An aspartate sits in a loop of the target, a CARDB domain-containing protein, placing a negative charge among valines, a leucine and a proline. Beside this loop run strands with mostly polar side chains. The binder is a 75-residue minibinder that meets this surface with two helices.

Target sequence: MPRTNIATTQATRSGTVLPAATAGDVTNGNSTANDGRVVLIVRNTGASSRTITFQTNVSVDGLTAPVRSETIPAGETQVFGPFSPNDYGTVLAYNVDNAELTVQALRV

Starting binder sequence: SAELQRRIKLVRRIMGMLEAQYQEVAGYYRSVAANGGSSREDIDKAAAIAKEVTAEYIVTKAKLEAVLRELLANQ

Folding the sequences together gives this model.
């Protein structure tokens, strides 16, 4: 099953209305196009800590860089990025452990 | 050679990513454990993640170091 895509919104000099937050897709995971200028706003709307995991896209001799895990305390919003395409690929792939993590993607 | 240097840089880059992941997870656990307001559930979750990441870190770092040693020996 393909990951649910979350499109970026371009930040502009005049300002840009934040996109609506999208609940993370626990079943299929999420993806966002990544040219190295993308940040994710991840909000934990729940009462428990939740974890977002970013897939990496780097290997040598069959050894792959570990996935990157980030835990967000209840009620916190954290901003992640930018993501180097050399390390994360041109499609940023990520997984939330609960739909209480919501995502907004910006291109800066 | 250019290819050999590229592989050395790649190994070092992956080692850097591994170290960063380890430090992030260990730091979060320490923060949660030191915070008197943390729930038992949050402490246990952070500890479990830290345990898994530490185990992966130890094994993967050793493998990357071995690859790096071989590459450097062939310079």
């Amino acid at each position: 099953m393909p990951r649910t895509n979350i499109a970026t919104t371009q930040a502009t000099r005049s300002g840009t209305v934040l996109p609506a937050a999208t609940a993370g897709d626990v079943t299929n995971g999420n993806s966002t196009a990544n040219d190295g200028r993308v940040v994710l706003i991840v909000r934990n709307t729940g009462a428990s800590s939740r974890t977002i995991t970013f897939q990496t896209n780097v290997s040598v001799d069959g050894l792959t860089a570990p996935v990157r895990s980030e835990t967000i305390p209840a009620g916190e919003t954290q901003v992640f990025g930018p993501f180097s395409p050399n390390d994360y690929g041109t499609v940023l792939a990520y997984n939330v452990d609960n739909a209480e993590l919501t995502v907004q993607a910006l291109r800066v | 050679s250019a290819e050999l240097q590229r592989r050395i840089k790649l190994v070092r880059r992956i080692m850097g990513m591994l170290e960063a992941q380890y430090q992030e997870v260990a730091g979060y656990y320490r923060s949660v454990a030191a915070n008197g307001g943390s729930s038992r559930e949050d402490i246990d979750k952070a500890a479990a993640i830290a345990k898994e990441v530490t185990a992966e870190y130890i094994v993967t770092k050793a493998k990357l170091e071995a690859v790096l040693r071989e590459l450097l020996a062939n310079q």

All structures and outcomes here are computed rather than measured, so real binding may differ. Each step makes one mutation in the template, meaning the best design so far, and is judged against it.

Q: What happens with Lys45Arg, in the binder's second helix?

A: It comes out behind in the prediction, and the template stays. Lys45 hydrogen bonds to the backbone of target Ser49, close to the like charge of target Arg50. The bulkier arginine may suit that positive neighborhood less well, but the variant cannot be placed reliably, so this is only an inference.

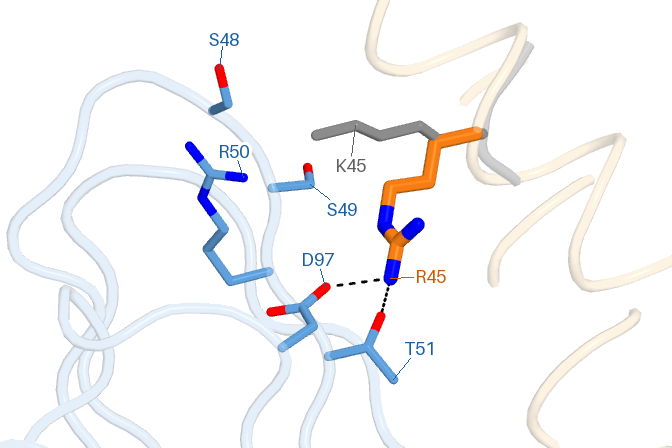
Lys45Arg is shown with the old side chain in gray, the new one in orange, and target residues including Ser48, Ser49 and Arg50 in blue. Throughout, dashed lines are the polar contacts of just the one model drawn; the description keeps to bonds found in a majority of the models.

Q: How does Gln21Phe, in the first helix, fare?

A: It underperforms badly in silico and is dropped. Gln21 rests against target Pro66 and hydrogen bonds to the backbone of target Val67 and Ser69. A phenyl ring cannot make such bonds, which may be why the variant finds no dependable position on the target.

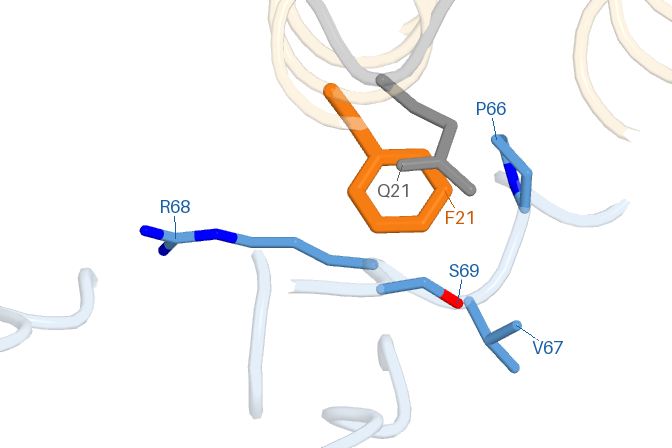
Gln21Phe is laid onto the earlier design's pose, beside target Pro66, Val67, Arg68 and Ser69.

Q: What does Arg13Lys, an exchange of positive residues in the first helix, do?

A: The modelled interface improves, and this becomes the template. Arg13 touches target Val58 and Asn86, bonds to the Asn86 backbone and forms a salt bridge with target Asp87. Lysine gives up Asn86 but keeps Val58 and the bridge, and also lies against Asp87. Elsewhere, binder Arg7 gains contact with target Val60, and binder Asp42 settles against target Ser49. A smaller cation perhaps fits here more easily.

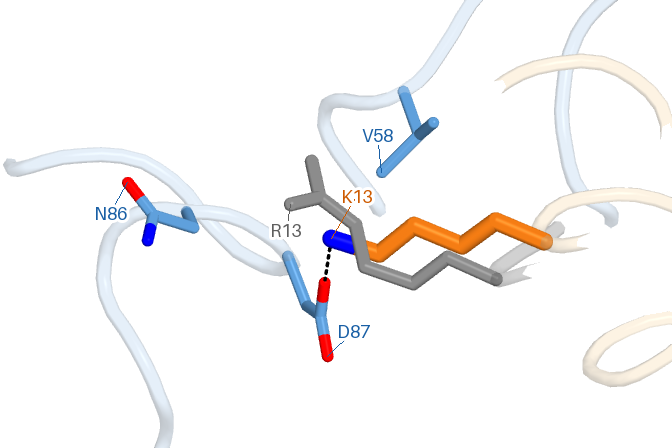
Arg13Lys appears with target Val58, Asn86 and Asp87.

Q: And Ile49Leu, in the second helix?

A: It comes out ahead in the prediction and is carried forward. Ile49 only grazes target Thr51 and Thr71, and leucine makes no lasting contact, so its own contacts do not explain the gain. The helices may shift subtly: binder Gln21 and Glu24 add contacts along target Val67, Ser69 and Thr71, while binder Arg7, Lys13 and Met17 lose some packing.

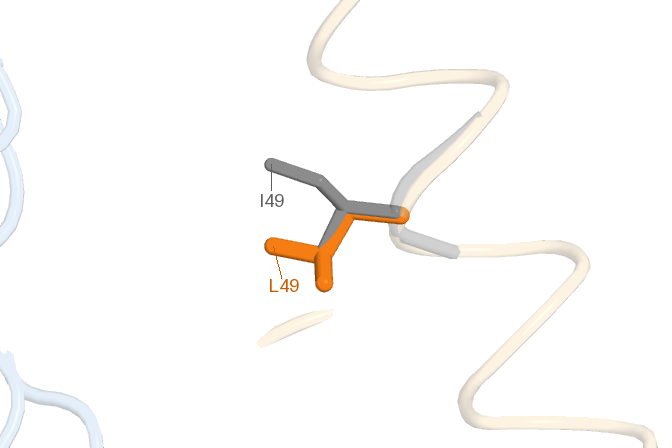
Ile49Leu is shown with the old binder laid onto the new pose and no target residue near enough to draw.

Q: What follows from Met17Trp, in the first helix?

A: The modelled interface deteriorates sharply, so methionine stays. Met17 nestles against target Thr56, Val58 and Ala65. Tryptophan keeps these and adds target Pro66 and Asp87, a reminder that touching more does not mean fitting better. Its rigid rings may be too large for a spot to which flexible methionine can adapt.

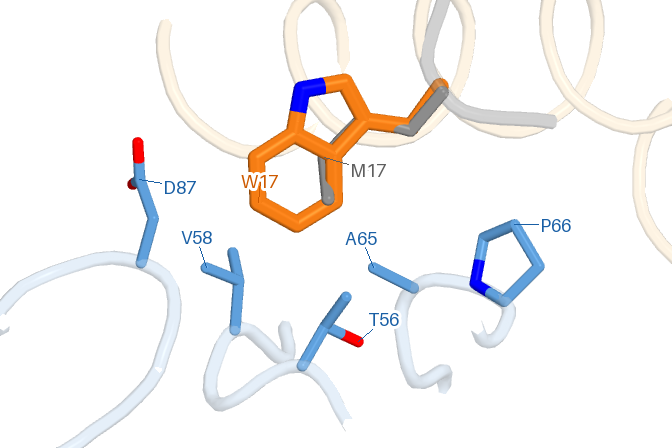
Met17Trp is drawn among target Thr56, Val58, Ala65, Pro66 and Asp87.

Q: Back at binder position 21, how does Gln21Leu do?

A: It falls far behind in the prediction and is discarded. In this template, Gln21 lies against target Pro66 and Val67 and bonds to both the backbone and side chain of target Ser69. The leucine variant has no trustworthy placement. Since leucine is close to glutamine in size yet fails as phenylalanine does, the missing polar amide is the likely cause.

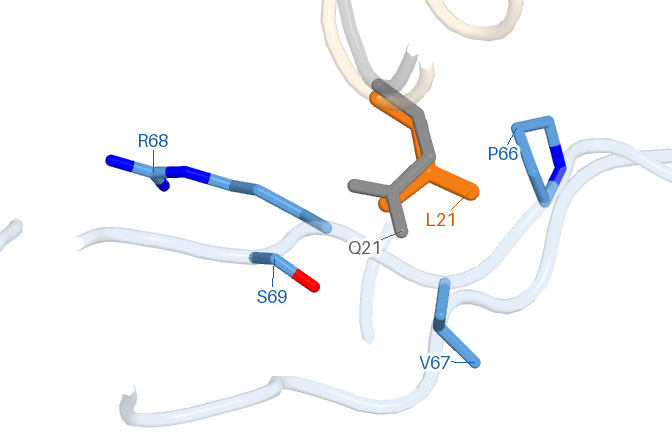
Gln21Leu is overlaid on the earlier design's pose, with target Pro66, Val67, Arg68 and Ser69.

Q: What is the effect of Leu18Glu, in the first helix?

A: It is predicted to be very damaging, and leucine is retained. Both side chains touch target Pro66, but a carboxylate is probably a poor partner for that nonpolar ring. Binder Gln21 also loses contact with target Val67 and a hydrogen bond to target Ser69. New bonds from binder Glu41 and Asp42 to target Ser48 and Ser49 apparently do not compensate.

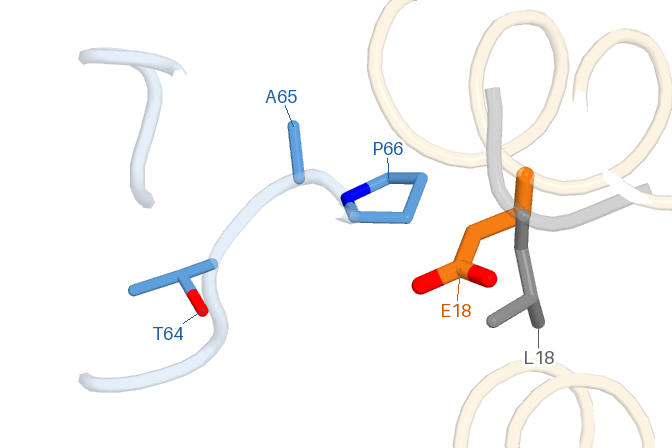
Leu18Glu is seen beside target Thr64, Ala65 and Pro66.

Q: How does the design respond to Val11Tyr, earlier in that helix?

A: It underperforms by a wide margin in silico and is set aside. Val11 touches only target Val60, whereas tyrosine also reaches target Leu63 and hydrogen bonds to target Asp61. Binder Arg7 and Lys13 gain packing, but binder Ile14 parts from target Val60, and binder Gln21 from target Pro66 and Val67. The large ring may wedge the helix out of position.

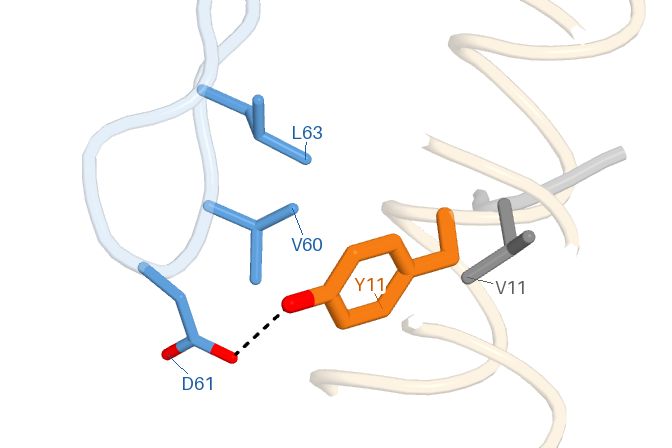
Val11Tyr is pictured with target Val60, Asp61 and Leu63.

Q: What about Lys13Tyr?

A: The modelled interface deteriorates severely, and the template keeps lysine. Lys13 forms a salt bridge with target Asp87, which uncharged tyrosine cannot reproduce. That loss is a plausible cause, though the variant's placement is too uncertain for its contacts to be read.

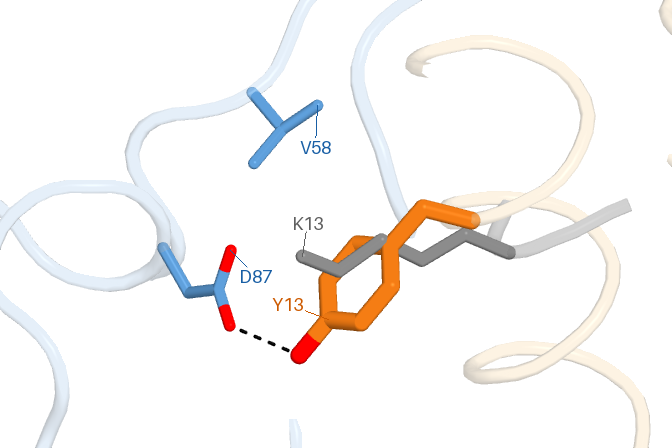
Lys13Tyr is shown near target Val58 and Asp87.

Q: Where does Val67Lys, late in the binder's second helix, lead?

A: It outperforms the template in silico and replaces it. The valine only brushes target Asp61 and Leu63. Lysine lies against both and forms a salt bridge with Asp61, so its length and polar tip seem to suit this loop. Nearby packing rearranges: binder Arg7 gains target Val60 as binder Val11 and Ile14 lose it, and Ile14 picks up target Thr64.

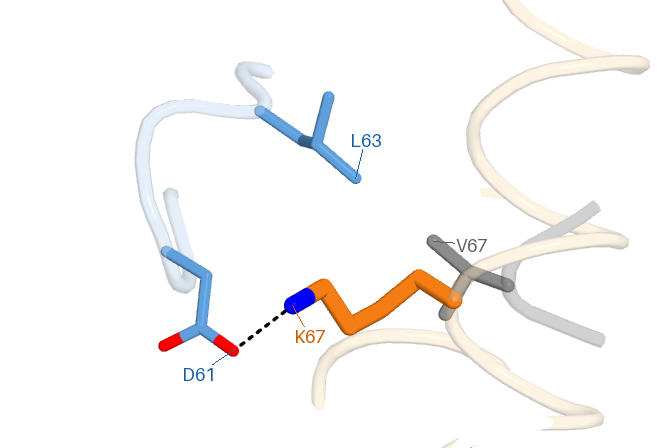
Val67Lys appears alongside target Asp61 and Leu63.

Q: On this template, what does Lys13Phe bring?

A: It comes out far behind in the prediction and is not kept. Lys13 here touches target Val58 and pairs with target Asp87, while the phenylalanine variant settles into no convincing arrangement. With arginine and lysine both forming the bridge and both aromatics failing, the position appears to need a flexible, positive side chain.

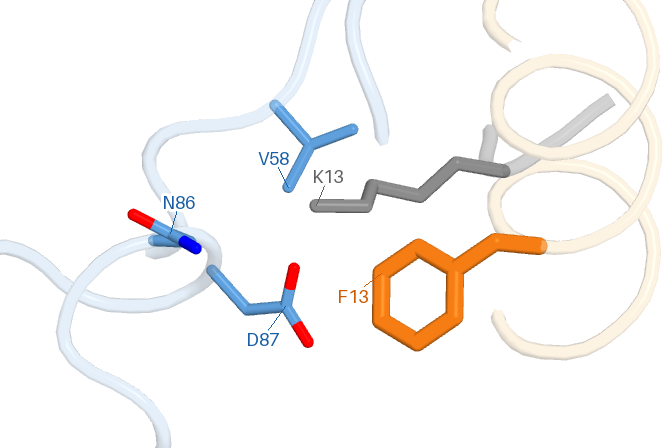
Lys13Phe is drawn with target Val58, Asn86 and Asp87.

Q: What does the charge reversal Glu24Arg do in the first helix?

A: It is predicted to be advantageous and joins the template. Glu24 sits near target Glu70, negative against negative. Arginine forms a salt bridge with Glu70 and lies against both it and target Arg68, while binder Gln21 gains a hydrogen bond to target Ser69. Turning repulsion into attraction seems to outweigh the nearby positive charge of Arg68.

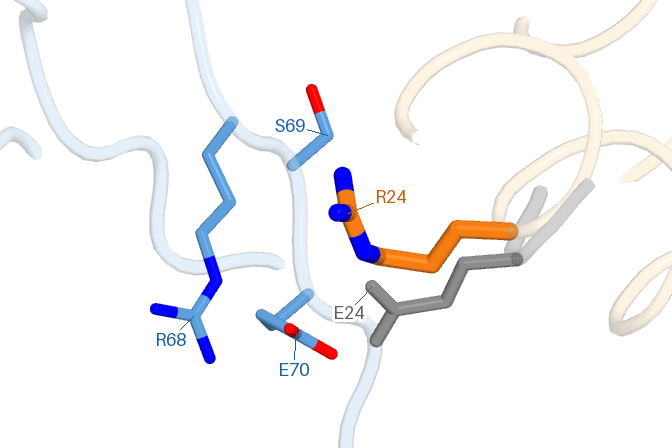
Glu24Arg is seen with target Arg68, Ser69 and Glu70.

Q: How does Lys67Asn compare?

A: It is predicted to be tolerated, without any gain, so lysine stays. Asparagine keeps the contact with target Leu63 and trades the salt bridge to target Asp61 for a hydrogen bond. This step suggests that a polar partner for Asp61 is enough here, whether charged or not.

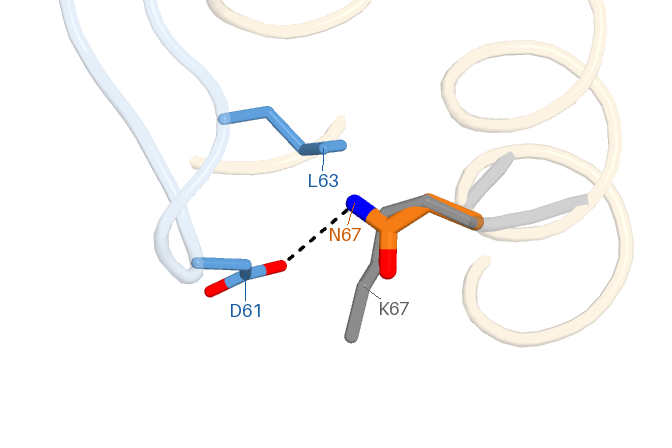
Lys67Asn is pictured next to target Asp61 and Leu63.

Q: What comes of Glu41Ser, in the second helix?

A: It draws level in the prediction, and the template is unchanged. Glu41 merely skims target Ser48, and the shorter serine has no consistent contact, so there seems to be little to lose.

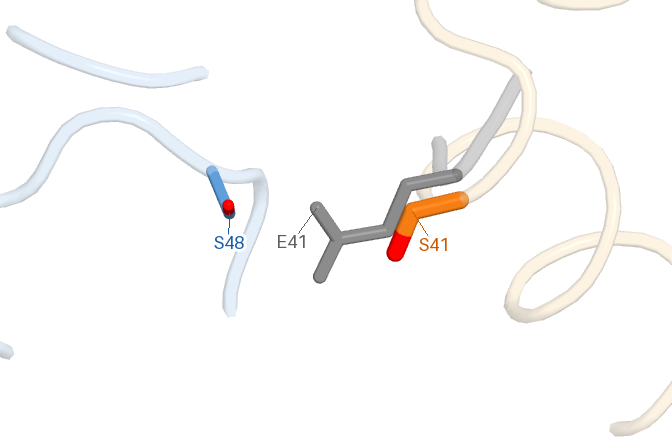
Glu41Ser is shown with target Ser48.

Q: And Lys45Ser, one turn along?

A: The modelled interface holds about steady, and the mutation is not adopted. Serine loses the lysine's bond to the backbone of target Ser49 but also removes a positive charge from beside target Arg50. Binder Tyr28 and Glu41 gain hydrogen bonds to target Ser49 and Ser48, respectively, so the changes may cancel.

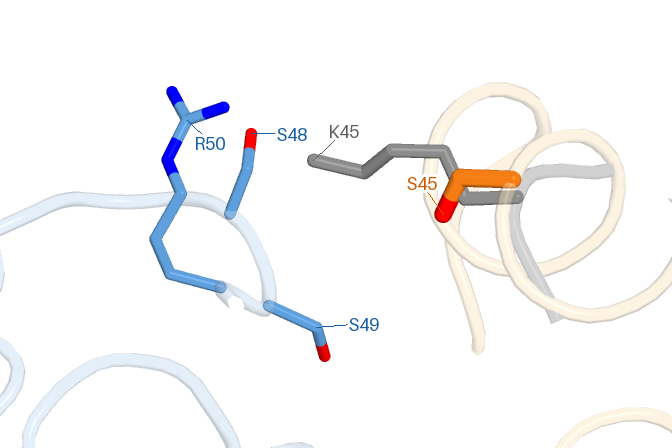
Lys45Ser appears with target Ser48, Ser49 and Arg50.

Q: How does Glu41Ala turn out?

A: It performs much like the template in silico, so glutamate remains. The faint contact with target Ser48 disappears, and alanine makes no stable one in its place. Together with the serine result, this implies that the side chain contributes little to the interface.

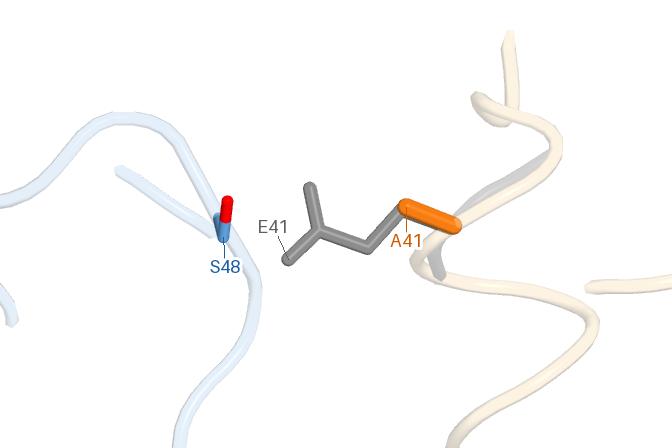
Glu41Ala is drawn beside target Ser48.

Q: What happens when Lys45Glu reverses the charge at that binder position?

A: It comes out about even in the prediction, and the template stands. The bond to the backbone of target Ser49 goes, and glutamate hardly reaches that residue or target Arg50. Instead, binder Glu41 pairs with Arg50 and bonds to target Ser48, while binder Tyr28 bonds to Ser49. This polar edge seems to accept several equivalent arrangements.

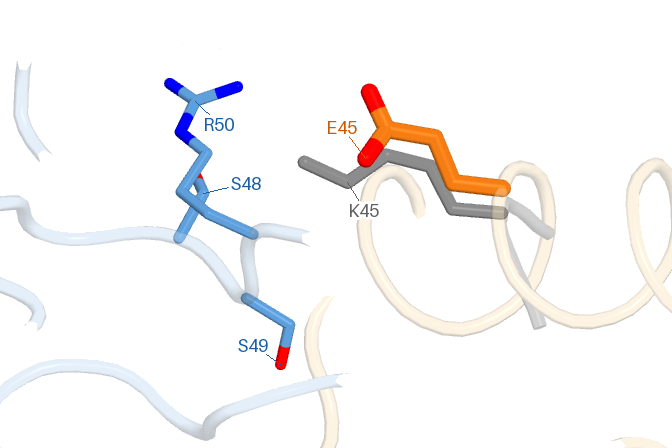
Lys45Glu is seen near target Ser48, Ser49 and Arg50.

The best design overall carries Arg13Lys, Glu24Arg, Ile49Leu and Val67Lys. It comes out far ahead of the start in the prediction, and its interface is modelled with confidence.

Final binder sequence: SAELQRRIKLVRKIMGMLEAQYQRVAGYYRSVAANGGSSREDIDKAAALAKEVTAEYIVTKAKLEAKLRELLANQ

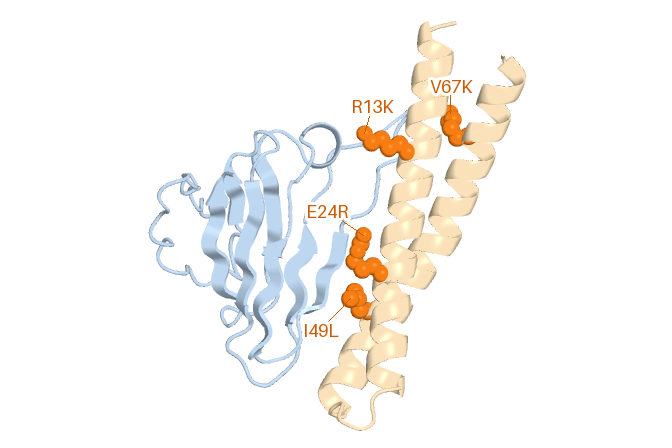
The whole final complex is shown with the target in pale blue, the binder in pale orange and the side chains that differ from the start as orange spheres.

What this target wants, as far as the predictions go, is a helix that lays nonpolar side chains of moderate size along its loop. Binder Leu10, Ile14, Met17 and Leu18 cover target Val58, Val60, Ala65 and Pro66. Next to them, the predictions favor glutamine at binder position 21, whose amide bonds to the target backbone at Val67 and Ser69.

Around that core, they favor partners for the target's acidic residues: binder Lys13 for Asp87, binder Arg24 for Glu70, and binder Arg7 with lysine or asparagine at position 67 for Asp61. Leucine is preferred to isoleucine at binder position 49, probably for an indirect reason. Binder positions 41 and 45 are more forgiving, although arginine at 45 does worse. The changes to avoid in the binder are bulky aromatics at 11, 13 and 17, a negative charge at 18, and a nonpolar replacement for Gln21.